# Shaping a minibinder against a DhaL domain

The target is a DhaL domain-containing protein from Pseudomonadota. Its binding site spans helices and a short loop, combining small and hydrophobic residues with several positively charged side chains.

Target sequence: MHDADGVQAAARTLNAESVRRAARVAQDVFSGPLEQTLNEADGRLGDGDTGVTLRRVFARVHAAAQETGGDLGELLGACGRAAAGATGSSLGTLCAVAMLQAGKACSGRTDLPWRDLGGLLQSLVPPLLERGQTQLGDKTVLDMLHAVAQAIANLDEPAAQARAAHAAARQTLDAFRGRPCRIGRARMFGERSVGMDDPGMLALAGLIAALDA

Starting binder, 74 residues: SVNFKGMTEDEIKAEFRKQFKEAKASGILSFEDEDGEEEEEKRFELFFFALKLELEESDDDGEIDLSAFFASFR

This is the structural model for those sequences.
């Protein structure tokens, strides 16, 4: 770890600035070229508005992250509520639930050790699967979240975690590209979904790639 | 404020749905992308999920300032 960010501090723990920085990165990535990529991926098997939806969601999340003080629970909770207010879509709902659950898990904390991030992400997977009425293996963003959580579980430095998460995201896209989608509108296309990347996976991969930049 | 203490989850959900509809009708809540009953129901379920998390945090006090709660989604 040898780069300082624009605030010239290397955080030893995940703190409020870590969350605000991630929210800024997310706003930037979802308002950039990824928006069109996501709309196109979604348009092949869905209604073509995934990029538009996530742009709106993460603009609201970034605003909330900048306006909210308090502990990590309050900050992440505010981000989750901003996402919930921005959209009723399935993917947007999962984003909101993830941040709300993370906020509950971090209630009262000003810091989270980086080594605990993998466990936190892993803890989100069961409630997200339940909310989405899905299972691992269904070719959803949750397959990627699970793989990322596992890839960083033994790491305690944010730069190493970003690199491992980035590799896991790419590997997950590759592993699932040849498989049919088993959930959502894409399920109705069966074999036609083979060879296509899931828009939710593309979204998470794009965010992780930006966090690894 | 509404006090949910002693209510079953079904009772809480019914009361919250009433309050959610009133908040939309009064303009406290408004949504740019709402265009169907399915998306509205998903949004309600998500807000109810957030309410349940709030109630778990307060354990012994079922009182929620719903105006503040709904405002926190803006």
């Amino acid at each position: 770890m040898h780069d300082a960010d624009g605030v010239q501090a290397a955080a030893r723990t995940l703190n409020a600035e870590s969350v605000r920085r991630a929210a800024r990165v997310a706003q930037d990535v979802f308002s950039g070229p990824l928006e069109q990529t996501l709309n196109e991926a979604d348009g092949r098997l869905g209604d073509g508005d995934t990029g538009v939806t996530l742009r709106r969601v993460f603009a609201r999340v970034h605003a909330a992250a900048q306006e909210t003080g308090g502990d990590l629970g309050e900050l992440l909770g505010a981000c989750g509520r901003a996402a919930a207010g921005a959209t009723g879509s399935s993917l947007g709902t999962l984003c909101a639930v993830a941040m709300l659950q993370a906020g509950k898990a971090c209630s009262g904390r000003t810091d989270l050790p980086w080594r605990d991030l993998g466990g936190l992400l892993q803890s989100l997977v069961p409630p997200l699967l339940e909310r989405g009425q899905t299972q691992l293996g269904d070719k959803t963003v949750l397959d990627m979240l699970h793989a990322v959580a596992q890839a960083i579980a033994n790491l305690d430095e944010p730069a190493a975690q970003a690199r491992a998460a980035h590799a896991a995201a790419r590997q997950t896209l590759d592993a699932f590209r040849g498989r049919p989608c088993r959930i959502g509108r894409a399920r109705m296309f069966g074999e036609r979904s083979v060879g296509m990347d899931d828009p939710g996976m593309l979204a998470l991969a794009g965010l992780i790639a930006a966090l690894d930049a | 404020s509404v006090n949910f203490k002693g209510m079953t989850e079904d009772e809480i959900k019914a009361e919250f749905r009433k309050q959610f509809k009133e908040a939309k009708a009064s303009g406290i809540l408004s949504f740019e992308d709402e265009d169907g009953e399915e998306e509205e129901e998903k949004r309600f379920e998500l807000f109810f999920f957030a309410l349940k998390l709030e109630l778990e945090e307060s354990d012994d006090d079922g009182e929620i300032d719903l105006s503040a709660f709904f405002a926190s989604f803006r």

All structures and changes in binding described here come from computation, not measurement. Each variant makes substitutions in the binder and is compared with the reference, the best design so far.

## 1. Arg43 to Glu

Arg43, in the binder's second helix, rests against target Thr87. What does reversing its charge do?

Prediction: The substitution is computed to be highly unfavorable. Glu43 touches target Gly88 instead, while binder Glu39 loses that contact. A carboxylate may suit this loop poorly.

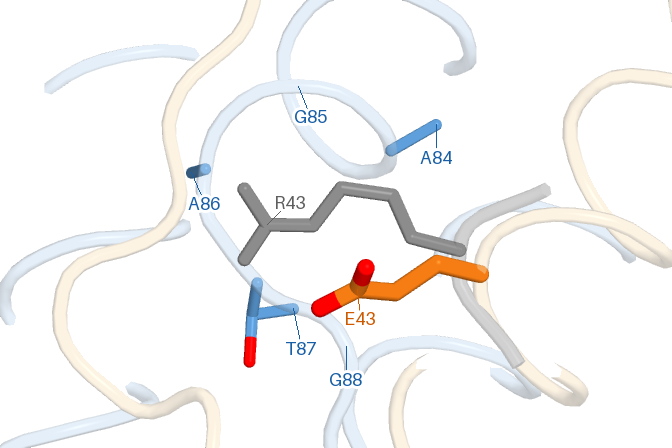
Arg43 to Glu near target Thr87 and Gly88, with the old side chain gray, the new one orange and target residues blue. Dashes in these pictures mark polar contacts in a single prediction; some don't hold up in repeat predictions, and the text doesn't count them.

## 2. Phe49 to Tyr, Leu53 to Ile

Phe49 touches target Val97, Leu100 and Gln101, and Leu53 meets Leu100 and Lys104. Do two conservative substitutions matter?

Prediction: The pair is predicted to boost binding and enters the reference. Tyr49 hydrogen-bonds to target Gln101, both positions keep their other partners, and binder Ala50 reaches Leu100. The hydroxyl may help, though neither substitution is tested alone.

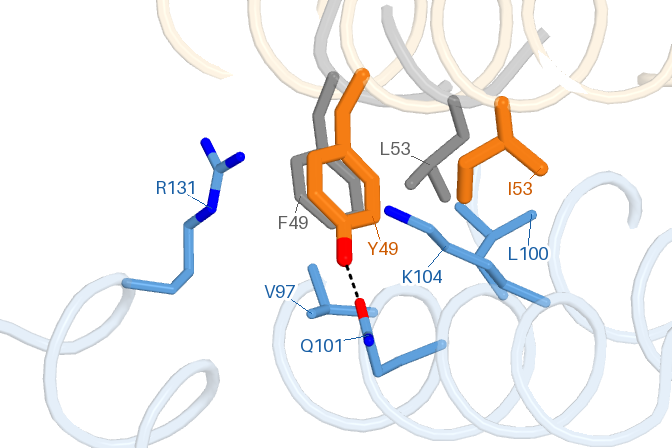
Phe49 to Tyr and Leu53 to Ile beside target Val97, Leu100, Gln101 and Lys104.

## 3. Leu46 to Phe, Glu56 to Tyr

Leu46 sits among target Ala84, Thr93 and Ala96, while Glu56 forms a salt bridge with Lys104. How do aromatic rings fare here?

Prediction: They are predicted to diminish binding sharply. No reliable bound arrangement emerges, so contacts cannot explain the result.

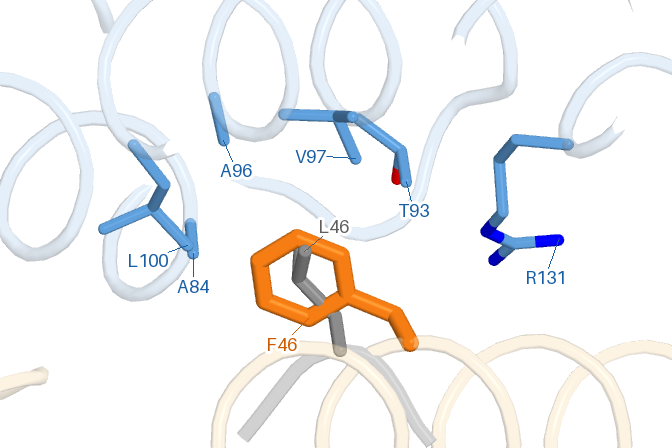
Leu46 to Phe near target Ala84, Thr93 and Ala96.

## 4. Leu46 to Phe, Phe47 to Tyr

Leu46 and Phe47 both lean on target Ala84. What if both grow?

Prediction: This variant is far inferior by the score. Phe46 additionally reaches target Val97 and Leu100, but Tyr47 has no stable partner and binder Ala50 leaves Leu100. The added bulk may unseat the helix.

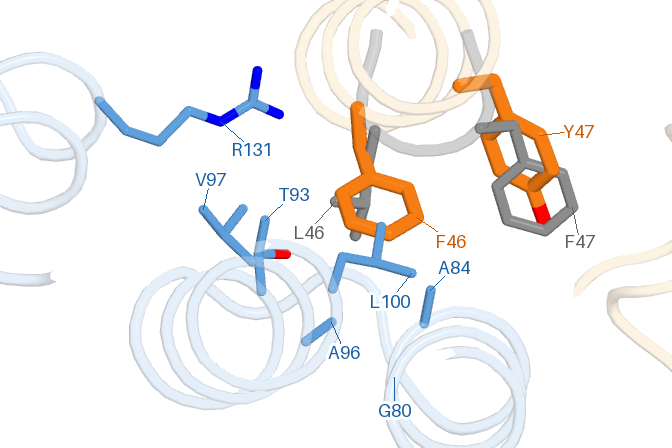
Leu46 to Phe and Phe47 to Tyr around target Ala84, Val97 and Leu100.

## 5. Glu57 to Ser, Phe73 to Asp

Glu57 grazes target Gly103, Lys104 and Ser107. Phe73, in the third helix, lies against target Arg81 and Ala84 and makes a backbone hydrogen bond to Arg60. What happens with small polar replacements?

Prediction: The predicted effect is strongly negative. Ser57 only brushes target Ser107, Asp73 only brushes Arg60, and binder Asp33 loses its salt bridge to Arg56. Losing the ring is a plausible, unisolated cause.

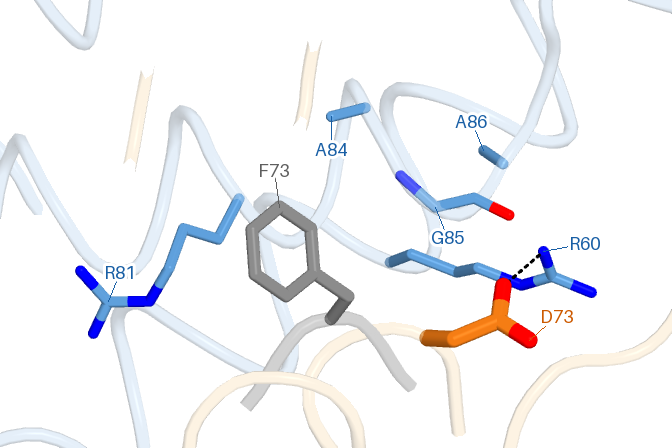
Phe73 to Asp near target Arg60, Arg81 and Ala84.

## 6. Ala50 to Leu, Ile53 to Leu

Both residues touch target Leu100, and Ile53 also meets Lys104. How do two leucines compare?

Prediction: Together they are predicted to be very harmful. Leu50 still contacts target Leu100, but Leu53 hardly does and binder Tyr49 leaves it. Crowding at position 50 may displace its neighbors, though position 53 could contribute.

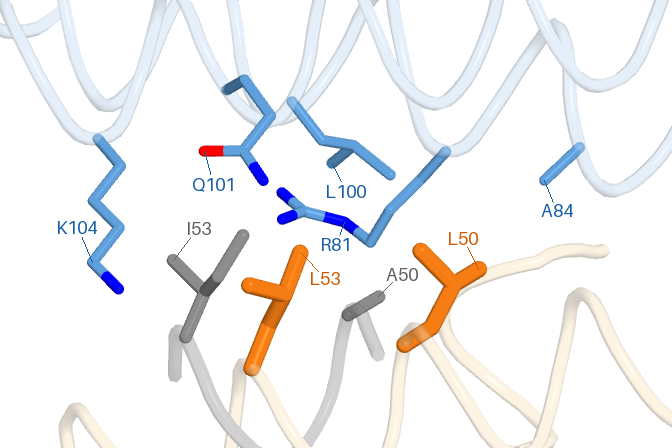
Ala50 to Leu and Ile53 to Leu beside target Leu100 and Lys104.

## 7. Glu57 to Asp

Glu57 skims target Gly103, Lys104 and Ser107. Does a shorter acid make a difference?

Prediction: The substitution is computed to be neutral, and the reference stays. Asp57 scarcely reaches target Ser107, suggesting that neither acid contributes much.

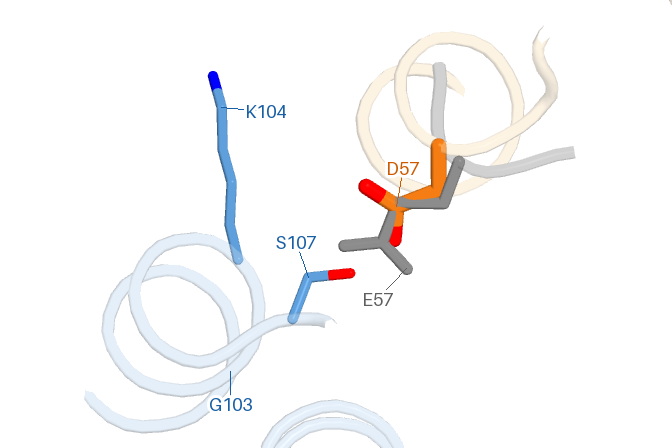
Glu57 to Asp near target Gly103, Lys104 and Ser107.

## 8. Glu57 to Leu

What if the same loosely placed glutamate becomes hydrophobic?

Prediction: Leucine is predicted to be helpful and is carried forward. It settles against target Lys104 and Ser107, probably because a nonpolar side chain sheds water more readily than an acid.

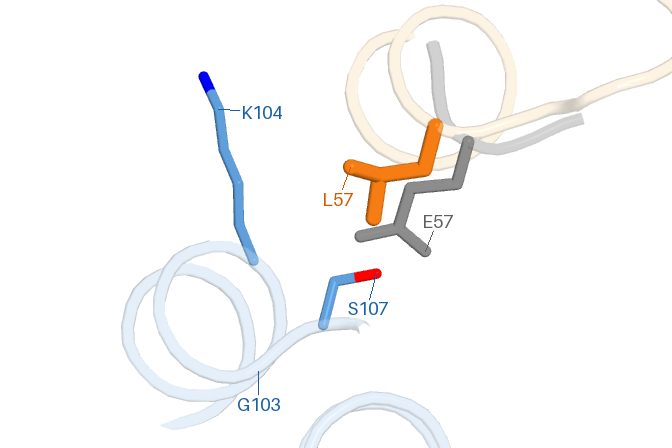
Glu57 to Leu near target Gly103, Lys104 and Ser107.

## 9. Arg43 to His

Arg43 contacts target Thr87. What does an imidazole ring do in its place?

Prediction: Histidine is predicted to be harmless but no advance, so arginine stays. His43 keeps the contact with target Thr87, which may suffice even though binder Asp33 loses its salt bridge.

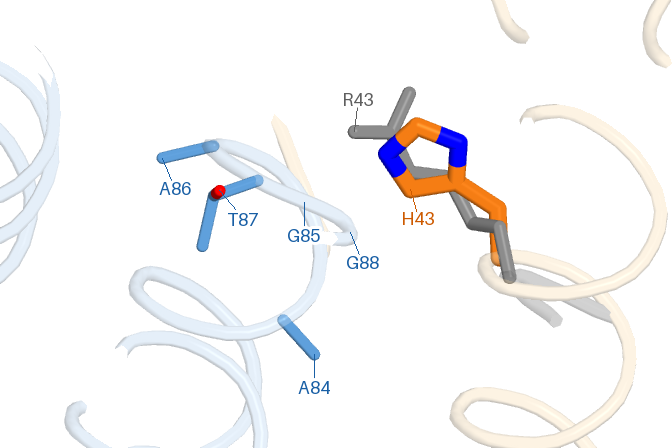
Arg43 to His beside target Thr87 and Gly88.

## 10. Leu46 to Val

Leu46 faces target Ala84, Thr93 and Ala96. What follows from a side chain one carbon smaller?

Prediction: The predicted effect is positive, and Val46 joins the reference. It exchanges target Ala96 for Val97, while binder Glu39 and Lys42 engage Gly88 and Ser90, respectively. Valine may seat this end of the helix closer, although binder Leu57 loses target Lys104.

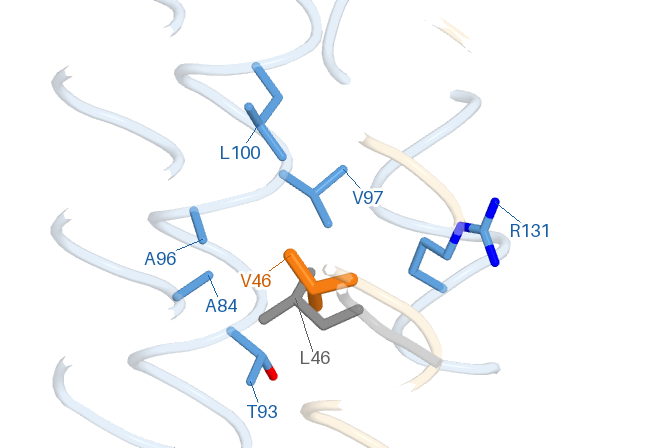
Leu46 to Val among target Ala84, Thr93, Ala96 and Val97.

## 11. Leu57 to Gln, Phe73 to Glu

Leu57 touches target Ser107, and Phe73 covers Arg81 and Ala84. Can polar side chains serve these partners?

Prediction: The pair is computed to be strongly unfavorable. Gln57 hydrogen-bonds to target Ser107, while Glu73 keeps only the backbone bond to Arg60. Complementary charge apparently cannot replace the ring's packing, though losing leucine may also matter.

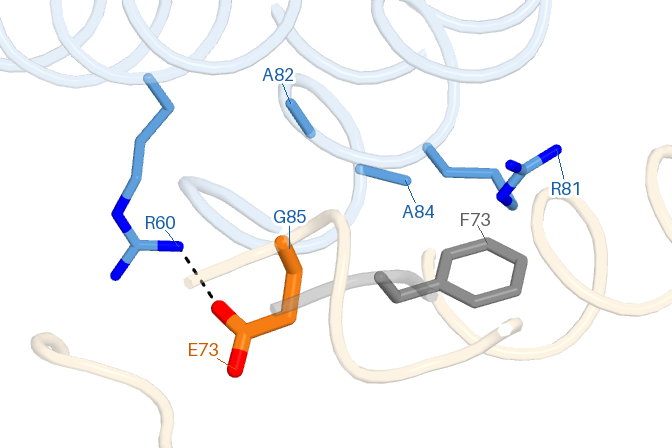
Phe73 to Glu near target Arg60, Arg81 and Ala84.

## 12. Asp33 to Asn, Phe73 to Asp

Asp33, in a binder loop, pairs with target Arg56, and Phe73 rests on Arg81 and Ala84. What if the negative charge moves from position 33 to 73?

Prediction: This is predicted to diminish binding greatly. Asn33 merely grazes target Arg56, as Asp73 does Arg60, and binder Ser72 loses its hydrogen bond to Arg81. The missing salt bridge and ring could both contribute.

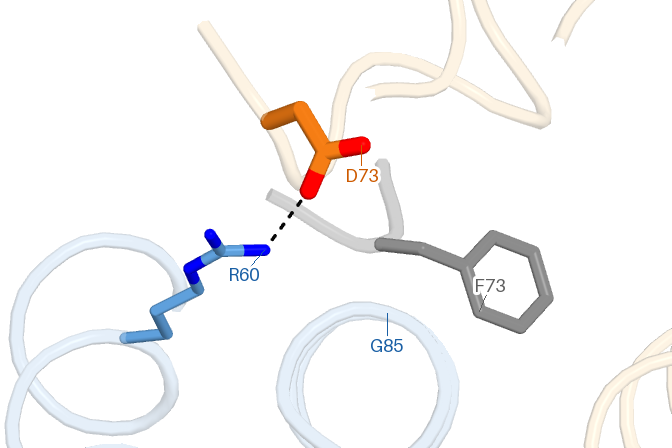
Phe73 to Asp near target Arg60 and Gly85, with the old binder overlaid on the new pose.

## 13. Lys13 to Glu, Val46 to Leu

Lys13, in the first helix, has no lasting target contact, while Val46 meets target Ala84, Thr93 and Val97. What comes of reversing that charge and restoring leucine?

Prediction: The variant is inferior by the score. Glu13 stays unengaged, Leu46 returns to target Ala96, and binder Glu39 and Lys42 release Gly88 and Ser90. This mirrors variant 10, pointing to position 46.

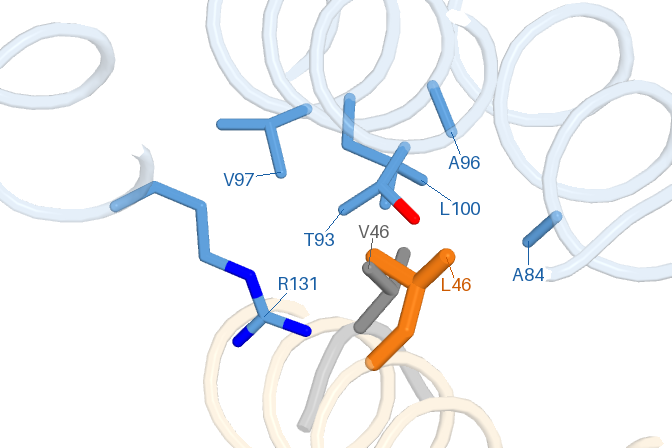
Val46 to Leu among target Ala84, Thr93, Ala96 and Val97.

## 14. Phe47 to Asn

Phe47 lies against target Ala84. How does a small amide compare?

Prediction: Asparagine is predicted to be harmful. It finds no consistent partner, suggesting that the target's methyl group is better covered by a nonpolar ring.

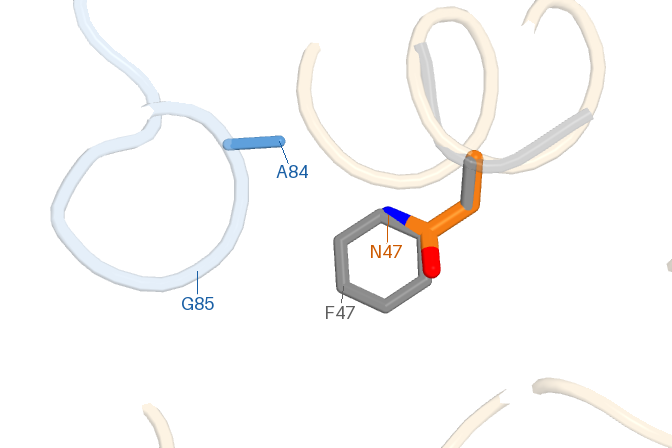
Phe47 to Asn beside target Ala84 and Gly85.

## 15. Arg43 to Asn

In the current reference, Arg43 hydrogen-bonds to the backbone of target Ala84 and Gly85 and touches Thr87 and Gly88. What does a shorter hydrogen-bond donor do?

Prediction: The predicted effect is negative. Asn43 retains only target Gly88, and binder Val46 loses Ala84. Like glutamate, and unlike histidine, asparagine misses target Thr87, which may be the important contact.

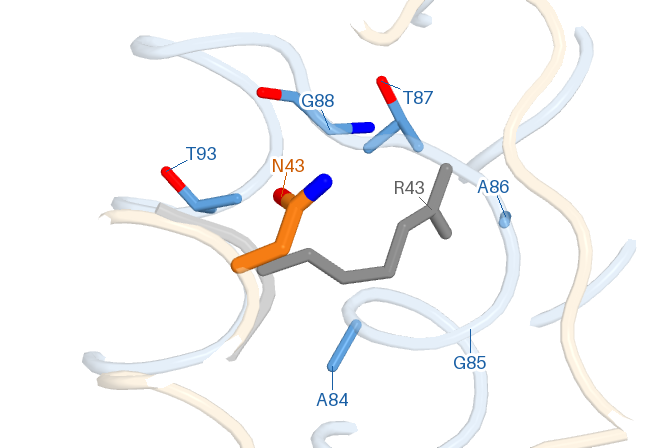
Arg43 to Asn near target Ala84, Gly85, Thr87 and Gly88.

## What this target wants

The best design is variant 10, far superior to the start by the score, carrying Val46, Tyr49, Ile53 and Leu57.

Final sequence: SVNFKGMTEDEIKAEFRKQFKEAKASGILSFEDEDGEEEEEKRFEVFFYALKIELELSDDDGEIDLSAFFASFR

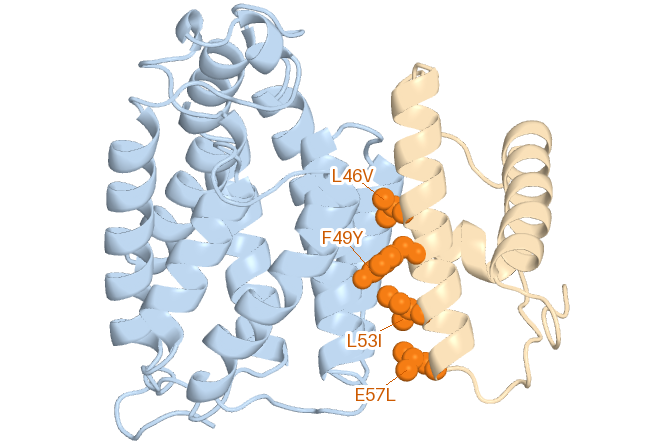
The final complex, with the target pale blue, the binder pale orange and side chains that differ from the start as orange spheres.

The predictions favor a closely fitted, mostly hydrophobic face on the binder's second helix. That means compact valine at 46, phenylalanine at 47 over target Ala84, and leucine rather than an acid at 57. Around target Leu100 they favor Tyr49 and Ile53, introduced together, with small Ala50 between them. Position 43 accepts arginine or histidine, both of which reach target Thr87.

Beyond this face, the favored design keeps Phe73 against target Arg81 and Ala84. Its modelled salt bridges join binder Glu32 and Asp33 to target Arg56, Glu45 to target Arg131, and Glu56 to target Lys104, though none is tested alone.

The predictions disfavor glutamate or asparagine at 43 and asparagine at 47. On the evidence of paired substitutions, they also discourage extra bulk at 46 or 50 and an acid at 73, despite the target arginines nearby.